# Editing a nanobody against a Halobacillus N-acetyltransferase

The surface this nanobody covers on a Halobacillus N-acetyltransferase is largely helical, with neighbouring loops and a stretch of strand. It mixes aromatic and aliphatic side chains with polar and acidic ones.

Target sequence, possibly one domain of the protein: MELKVQQIKPEQTYNLRHIILRPHQSFKACQYETDHDDNAFHIGAFHNDELVSVGSIYLESHPEFNKCKQYRLRAMATVEAFRNKGAGRAVVDFAEKIIKHHDGELLWCKGRTTVEEYYKKLGFKPFGEVFDYPPIGPHLIMYKKIQK

Starting nanobody: EVQLLESGGGLVQPGGSLRLSCAASGFYFKFLSMSWVRQAPGKGPEWVSGITAIEGKTYYADSVQGRFTISRDNSKNTLYLQMNSLRAEDTAVYYCARVLLIGRDLKNGGYEILSRGQGTLVTVSS

A model of the two together, with the target as the first chain:
Amino acid sequence: MELKVQQIKPEQTYNLRHIILRPHQSFKACQYETDHDDNAFHIGAFHNDELVSVGSIYLESHPEFNKCKQYRLRAMATVEAFRNKGAGRAVVDFAEKIIKHHDGELLWCKGRTTVEEYYKKLGFKPFGEVFDYPPIGPHLIMYKKIQK
Amino acid sequence: EVQLLESGGGLVQPGGSLRLSCAASGFYFKFLSMSWVRQAPGKGPEWVSGITAIEGKTYYADSVQGRFTISRDNSKNTLYLQMNSLRAEDTAVYYCARVLLIGRDLKNGGYEILSRGQGTLVTVSS
């Protein structure tokens, strides 16, 4: 299955964010204020001209990590038919290239515990304790060091 | 709220033409592939035609190829279906649908329907 991965505009992510991540919220709830920051980057994976997976990274430090240039991964959404077929991996890999180009050292996210194994396979490690995030459920911080 | 409002259906004689419209709101229309799906009385849904978001490529079921033309106007958030040379077997409720065009064989499930409107009835009768 061929995937084309590229940087996209934030507006291109909003449909999948709404459909997959926030189907019961307004479309505006899928639009983050930081989406248009110069240090925000949005990535899409395409199959046959269809956008099937998205993810966004933001220059944002987590207070519990050592001082280093860090990016937060948010709004990861992959269409169900393309899950476990490399689309999410392709998005994360592209994000790491962007981060490396900008001298970033660490990529982190808040992830649901139900997908912990998925992020571990992508090279993320858990940090700290599981915490509740109602109404979605238990979450944890995951991180990945960016190779020089 | 996502809304898809189909219009333009009606009664037409065999060989006639109709143009269906679908007004879309509540999402970024231009960044999502769209399709027409129809359902004849007592039958399952049938994918009719699709158009991609990025390059506007068009696809048709064999049963309508050469007779139907799908198009979109992203400035008006509107999807269209021009139906020519209509036949009795084209009688159905026609639905505007948000879709992913995910396979090469669209007749055998190469698409996924994300949502659809309430439909507009097309009746082809002499």

All structures and binding effects here are computed predictions, not measurements. Numbering runs sequentially along each chain, and residues belong to the binder unless labelled as the target's.

At the start, the first binding loop, CDR1, lays F27, Y28 and F31 across target E11, Q12, Y14 and F27, while S33 hydrogen-bonds to target E50. CDR2 sits by target F46 and D49, and CDR3 reaches target I19, E50, V79 and F82. Each variant is made from the best design so far and compared with it.

## G to I at position 103

G103, in CDR3, has no stable contact with the target. Is a swap to isoleucine affinity-enhancing, affinity-reducing or neutral?

Prediction: Affinity-enhancing, and the swap is kept.

I103 makes no stable contact either. Elsewhere, L32 meets target N15, L100 replaces R98 against target I19, and L101 replaces I102 against target F82. The benefit may be indirect, with a less flexible residue reshaping the loop.

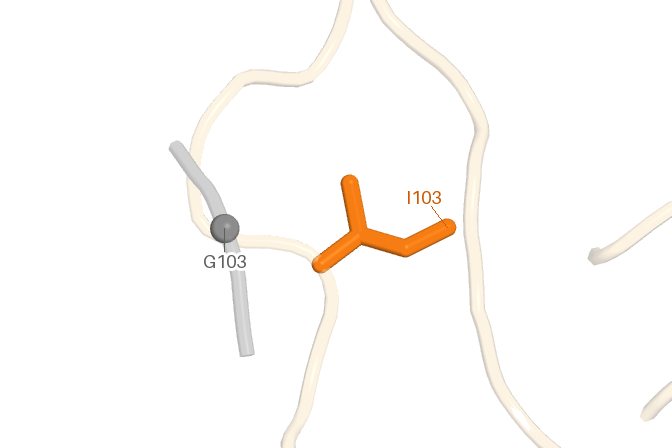
G to I at position 103, old side chain gray and new orange, with no target residue (blue in other close-ups) near enough to draw. The close-ups each come from a single predicted structure, whose polar contacts are dashed; the discussion ignores those that don't recur across predictions.

## L to G at position 101

L101, in CDR3, rests against target E50 and F82. Is glycine an upgrade for binding?

Prediction: No, it's a downgrade, so L101 stays.

G101 only grazes target E50 and V79, and I102 loses its backbone hydrogen bond to target E50. New packing on target L16, I19 and H47 apparently cannot make up for the missing leucine.

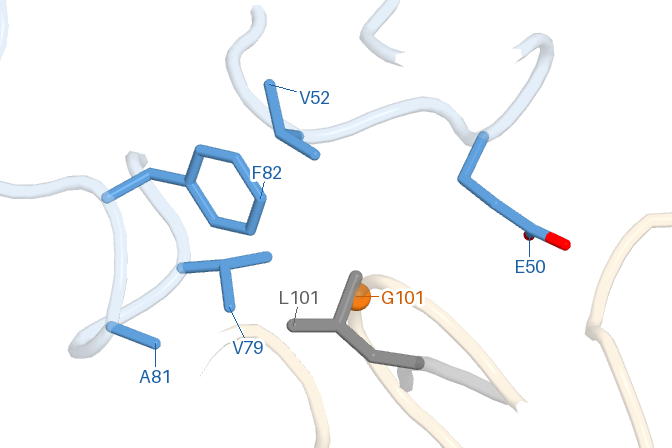
L to G at position 101, beside target E50, V79 and F82.

## I to R at position 54, I to A at 102, R to A at 104

I54, in CDR2, brushes target Q12. In CDR3, the I102 backbone bonds to target E50, and R104 skims target E50 and F82. What do these swaps do to affinity?

Prediction: They lower it sharply and are dropped.

The binder has no reliable modelled position. Two alanines may leave CDR3 poorly supported, but their effect cannot be separated from the new arginine's.

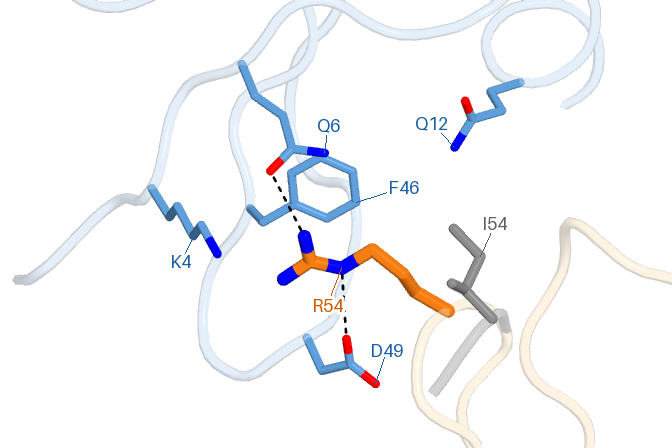
I to R at position 54, near target Q12, F46 and D49.

## G to S at position 26, K to S at 57, L to Q at 101

G26, in CDR1, lightly touches target F27. K57, in CDR2, forms a salt bridge with target D49, and L101 lies against target E50 and F82. Does this variant attach better?

Prediction: No, it attaches far less well and is set aside.

No convincing complex emerges. Removing a charge pair and making a hydrophobic contact polar are both plausible costs.

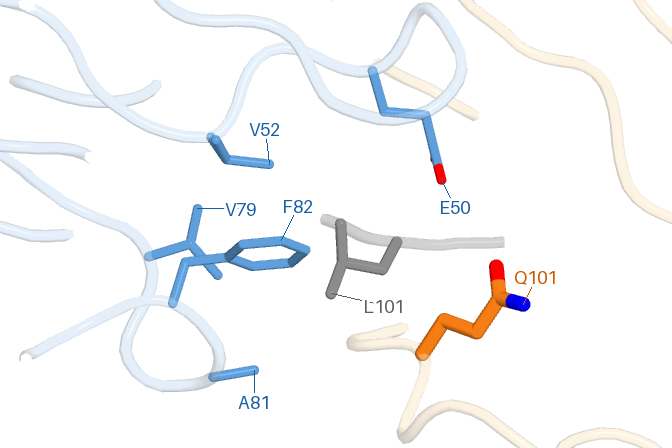
L to Q at position 101, overlaid on the earlier pose by target E50, V79 and F82.

## K to E at position 57, I to R at 102, R to F at 104

K57 pairs with target D49, the I102 backbone bonds to target E50, and R104 grazes target E50 and F82. Do the swaps enhance affinity, reduce it or leave it alone?

Prediction: They greatly reduce it, and none is kept.

The binder's placement becomes uncertain. E57 could repel target D49, though the CDR3 swaps may also contribute.

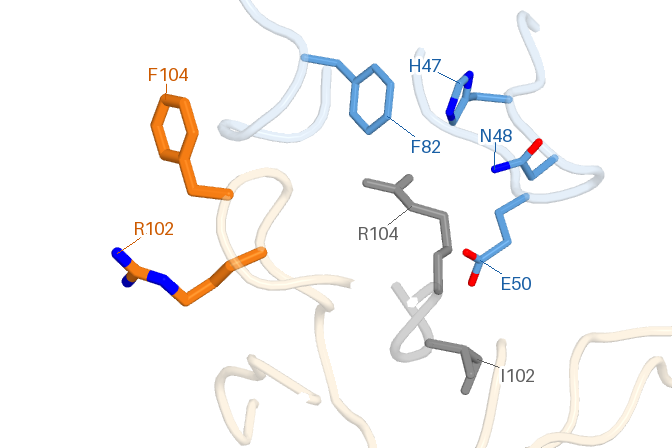
R to F at position 104 and I to R at 102, overlaid on the earlier pose near target H47, N48, E50 and F82.

## I to T at position 102

I102 holds target E50 through a backbone hydrogen bond. Is threonine an upgrade?

Prediction: No, it's a downgrade for binding, and I102 remains.

T102 has no lasting target contact, although K57 gains packing against target D49. Threonine has the same backbone atoms, so the isoleucine side chain probably helps position them for the bond.

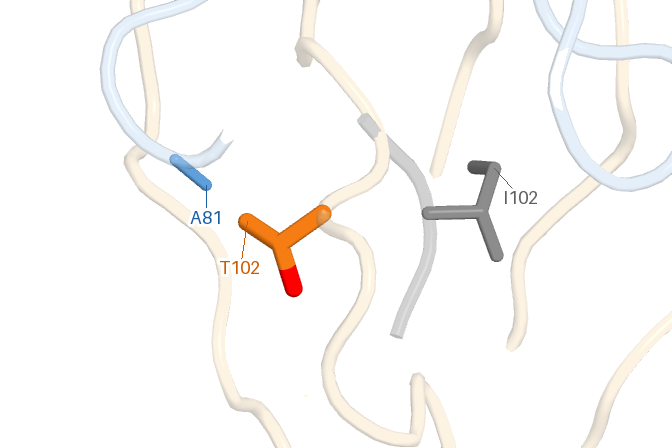
I to T at position 102, with the old binder overlaid on the new pose near target A81.

## F to I at position 27, Y to I at 28, T to N at 52

Binder F27 meets target F27. Y28 lies against target E11, Y14 and F27, with a backbone hydrogen bond to target N15. T52, in CDR2, brushes target E50. What happens to affinity?

Prediction: It falls steeply, and the variant is discarded.

No dependable binding arrangement is found. Isoleucines probably cannot replace the broad faces of two aromatic rings, although N52 may share the blame.

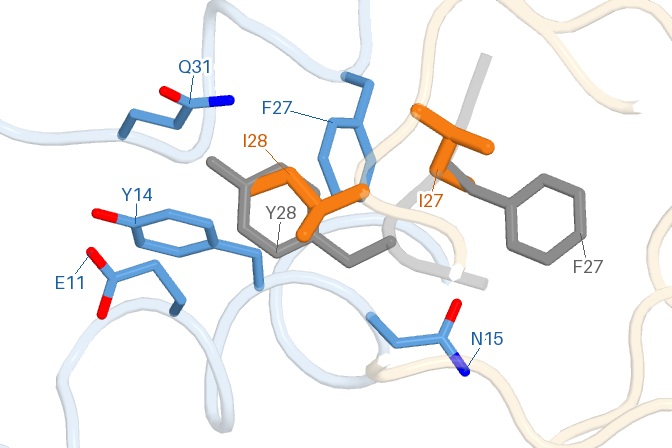
Y to I at position 28 and F to I at 27, beside target E11, Y14, N15 and F27.

## Y to P at position 28, I to L at 102, R to G at 104

Y28 contacts target E11, Y14, N15 and F27. I102 bonds to target E50, and R104 skims target E50 and F82. Does the binder attach better after these swaps?

Prediction: No, much less well, so they are left behind.

The complex is too uncertain to read. Proline removes an aromatic ring and restricts the backbone, while glycine may loosen CDR3, but no single cause is isolated.

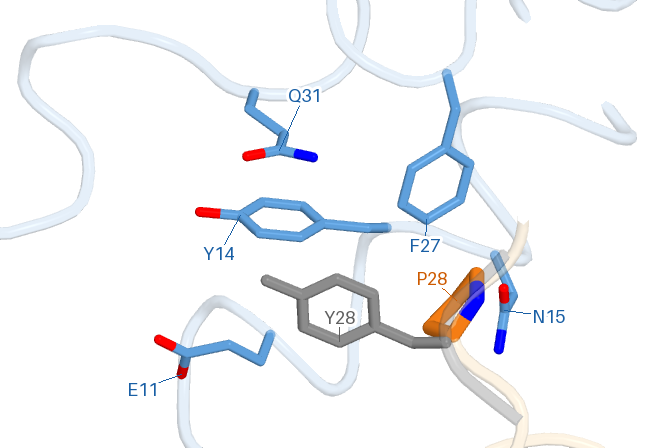
Y to P at position 28, overlaid on the earlier pose by target E11, Y14, N15 and F27.

## I to N at position 54, E to Y at 112, L to A at 114

I54 grazes target Q12. In CDR3, E112 has no stable partner and L114 leans on target I19. Is this combination affinity-enhancing, affinity-reducing or neutral?

Prediction: Affinity-enhancing, and all three swaps carry forward.

N54 packs against target D49 and hydrogen-bonds to it. T52 and the E55 backbone also bond to that aspartate, while the K57 salt bridge disappears. A114 still touches target I19, now joined by L32, and Y112 has no settled contact. A polar network seems to suit target D49, and shedding a negative charge may help near an acidic surface, but no swap can take sole credit.

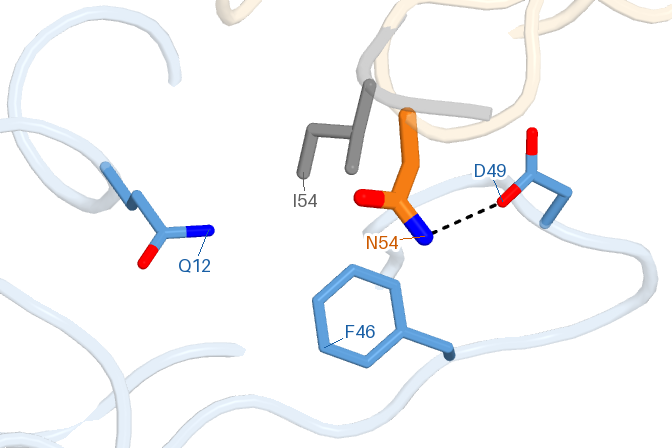
I to N at position 54, near target Q12, F46 and D49.

## G to E at position 26

G26 makes only glancing contact with target F27. Is glutamate an upgrade over the best design so far?

Prediction: No, it's a large downgrade for binding, and G26 stays.

The binder shifts, and E26 finds no steady partner. The packing between binder F27 and target F27 is lost, as are the hydrogen bonds from Y28 to target N15 and S33 to target E50. Glycine may allow a backbone shape that seats the rest of CDR1.

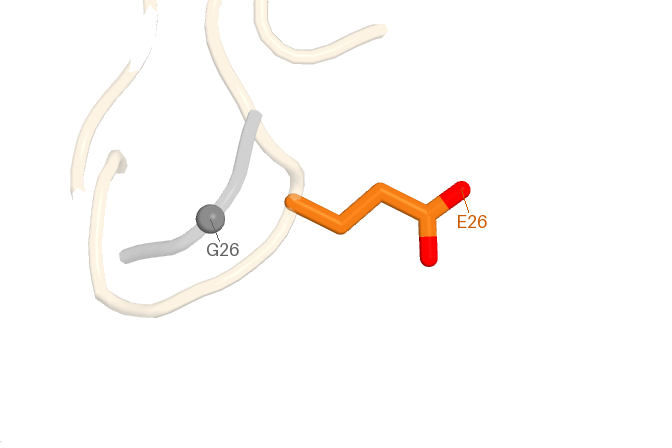
G to E at position 26, with no target residue near enough to draw.

## R to F at position 98

In the best design so far, R98 sits at the base of CDR3 against target I19. What does phenylalanine do to affinity?

Prediction: It lowers it greatly and is not kept.

The binder cannot be placed reliably. A hydrophobic ring might seem a good match for isoleucine, but arginine's long, flexible chain may fit this space better.

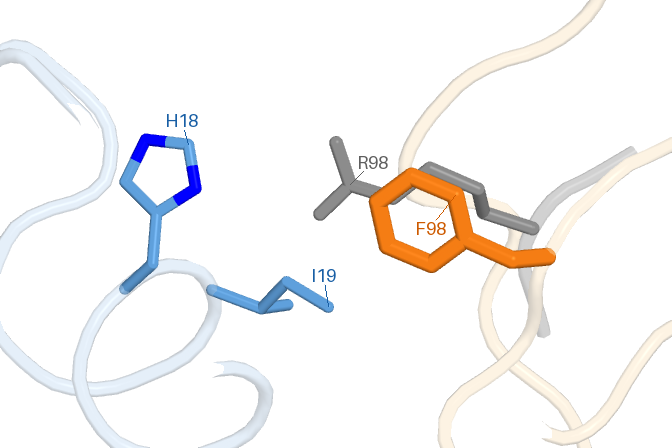
R to F at position 98, beside target H18 and I19.

## F to I at position 27

Binder F27 rests against target F27. Does the binder attach better with isoleucine here as the only swap?

Prediction: No, far less well, so phenylalanine remains.

This swap alone is enough to leave the complex poorly defined. Isoleucine is also hydrophobic, which suggests that the ring's shape and reach matter.

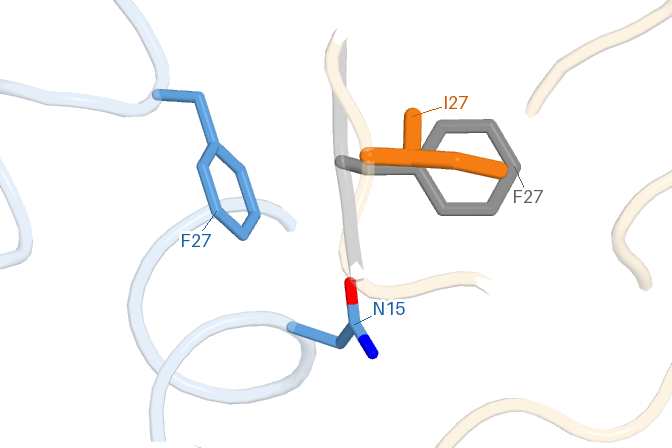
F to I at position 27, overlaid on the earlier pose by target N15 and F27.

## R to P at position 98

R98 lies against target I19. Does proline enhance affinity, reduce it or make no difference?

Prediction: It reduces it severely and is dropped.

No trustworthy bound structure results. Proline lacks arginine's reach and may distort the backbone leading into CDR3.

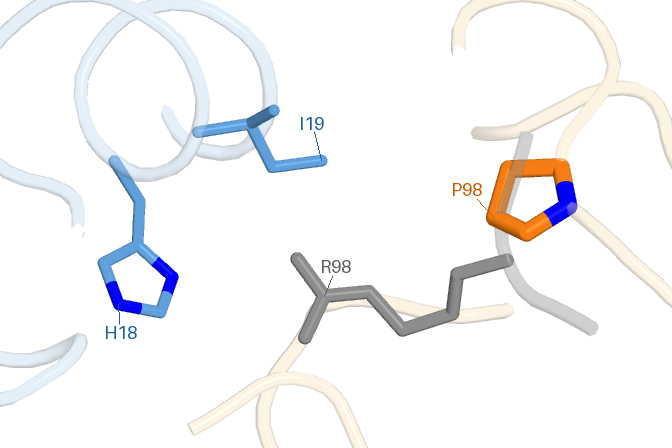
R to P at position 98, beside target H18 and I19.

## G to R at position 26, R to Y at 98, Y to H at 111

G26 brushes target F27, R98 meets target I19, and Y111 in CDR3 has no consistent contact. Is this variant an upgrade?

Prediction: No, it's a major downgrade for binding and is set aside.

R26 only skims target F27, Y98 lies against target N15, and H111 hydrogen-bonds to target E80. Meanwhile, binder F27 leaves target F27, Y28 loses its bond to target N15, and L32 leaves target I19. The CDR1 losses probably outweigh the gains.

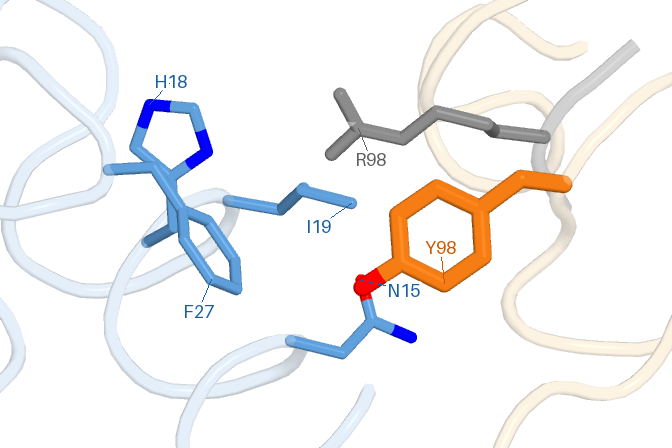
R to Y at position 98, among target N15, H18, I19 and F27.

## G to S at position 56

G56, in CDR2, lightly touches target D49. What does serine do to affinity?

Prediction: It raises it, giving a new best design so far.

S56 hydrogen-bonds to target D49, and the K57 salt bridge returns. T52 and N54 give up their bonds to that aspartate, and T52 eases off target E50. A small hydroxyl backed by a positive charge appears to suit the carboxylate better.

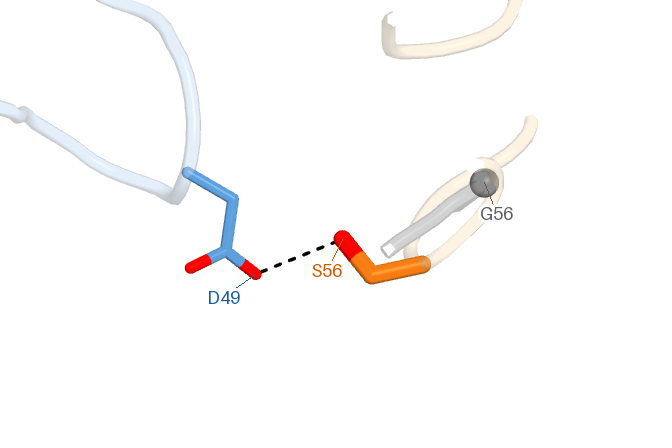
G to S at position 56, beside target D49.

## T to R at position 52

T52 now grazes target N48, D49 and E50. Does the binder attach better with arginine here?

Prediction: No, it attaches much less well, and T52 stays.

R52 forms a salt bridge with target E50, packs against target N48 and bonds to that residue's backbone. However, S56 and K57 lose their bonds to target D49, and I102 loses its bond to target E50. The charge is suitable, but the bulk seems to disrupt a better network.

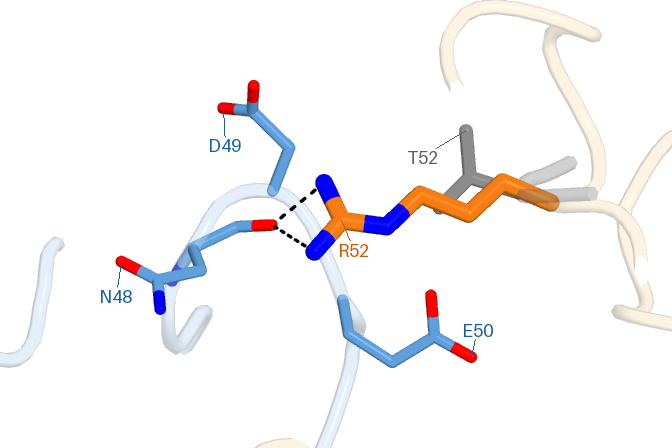
T to R at position 52, beside target N48, D49 and E50.

## L to Y at position 32

L32, in CDR1, nestles against target N15 and I19. Is tyrosine affinity-enhancing, affinity-reducing or neutral?

Prediction: Strongly affinity-reducing, so L32 is retained.

The variant has no clear position on the target. A larger, rigid ring may not fit against this helix.

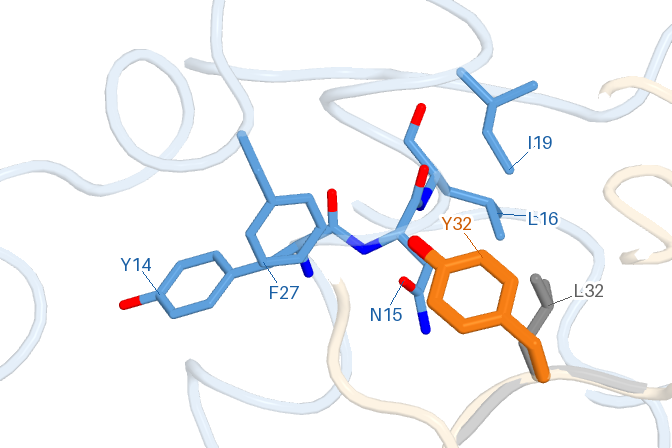
L to Y at position 32, overlaid on the earlier pose near target N15, L16 and I19.

## Y to E at position 112

In the best design so far, Y112 covers target V79 and A81 and hydrogen-bonds to the latter's backbone. Is a return to glutamate an upgrade?

Prediction: No, it's a large downgrade for binding, and Y112 stays.

E112 makes no stable contact, and the binder shifts. Tyrosine's ring and hydroxyl probably suit this small hydrophobic patch, whereas glutamate would bring negative charge near target E80.

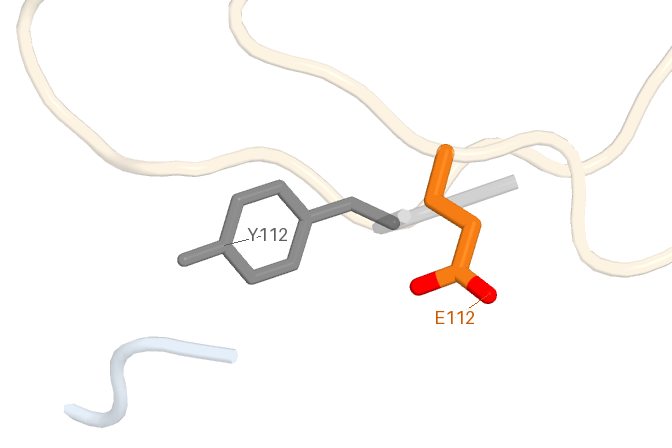
Y to E at position 112, with no target residue near enough to draw.

## The final design and what the target favors

The best design overall carries I to N at position 54, G to S at 56, G to I at 103, E to Y at 112 and L to A at 114. It is predicted to bind far better than the start, with a confidently modelled interface.

Final nanobody: EVQLLESGGGLVQPGGSLRLSCAASGFYFKFLSMSWVRQAPGKGPEWVSGITANESKTYYADSVQGRFTISRDNSKNTLYLQMNSLRAEDTAVYYCARVLLIIRDLKNGGYYIASRGQGTLVTVSS

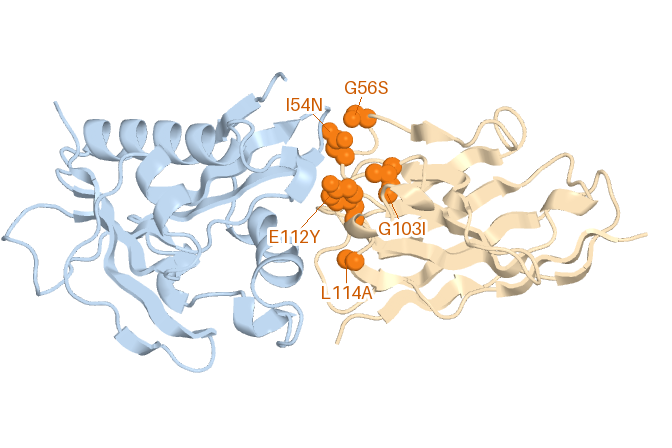
The final complex, with the target pale blue, the binder pale orange and side chains that differ from the start as orange spheres.

In CDR1, the predictions favor aromatic F27 and Y28 over target Y14 and F27, with flexible G26 beside them and F31 covering target E11 and Q12. Around target I19, they favor L32 and R98, accompanied by L100 and a small A114.

At target D49 and E50, they favor compact hydrogen-bond donors such as S33 and S56, the positive charge of K57, and I102 with its backbone bond. The target's V79, A81 and F82 patch suits hydrophobic L101 and aromatic Y112, while I103 seems to help without a contact of its own.

The predictions argue against trimming hydrophobic contacts at positions 27 and 101, placing glutamate at 26 or 112, introducing rings at 32 or 98, and putting bulky arginine at 52. On this surface, they favor new contacts that leave the CDR1 packing intact and keep target D49 well paired.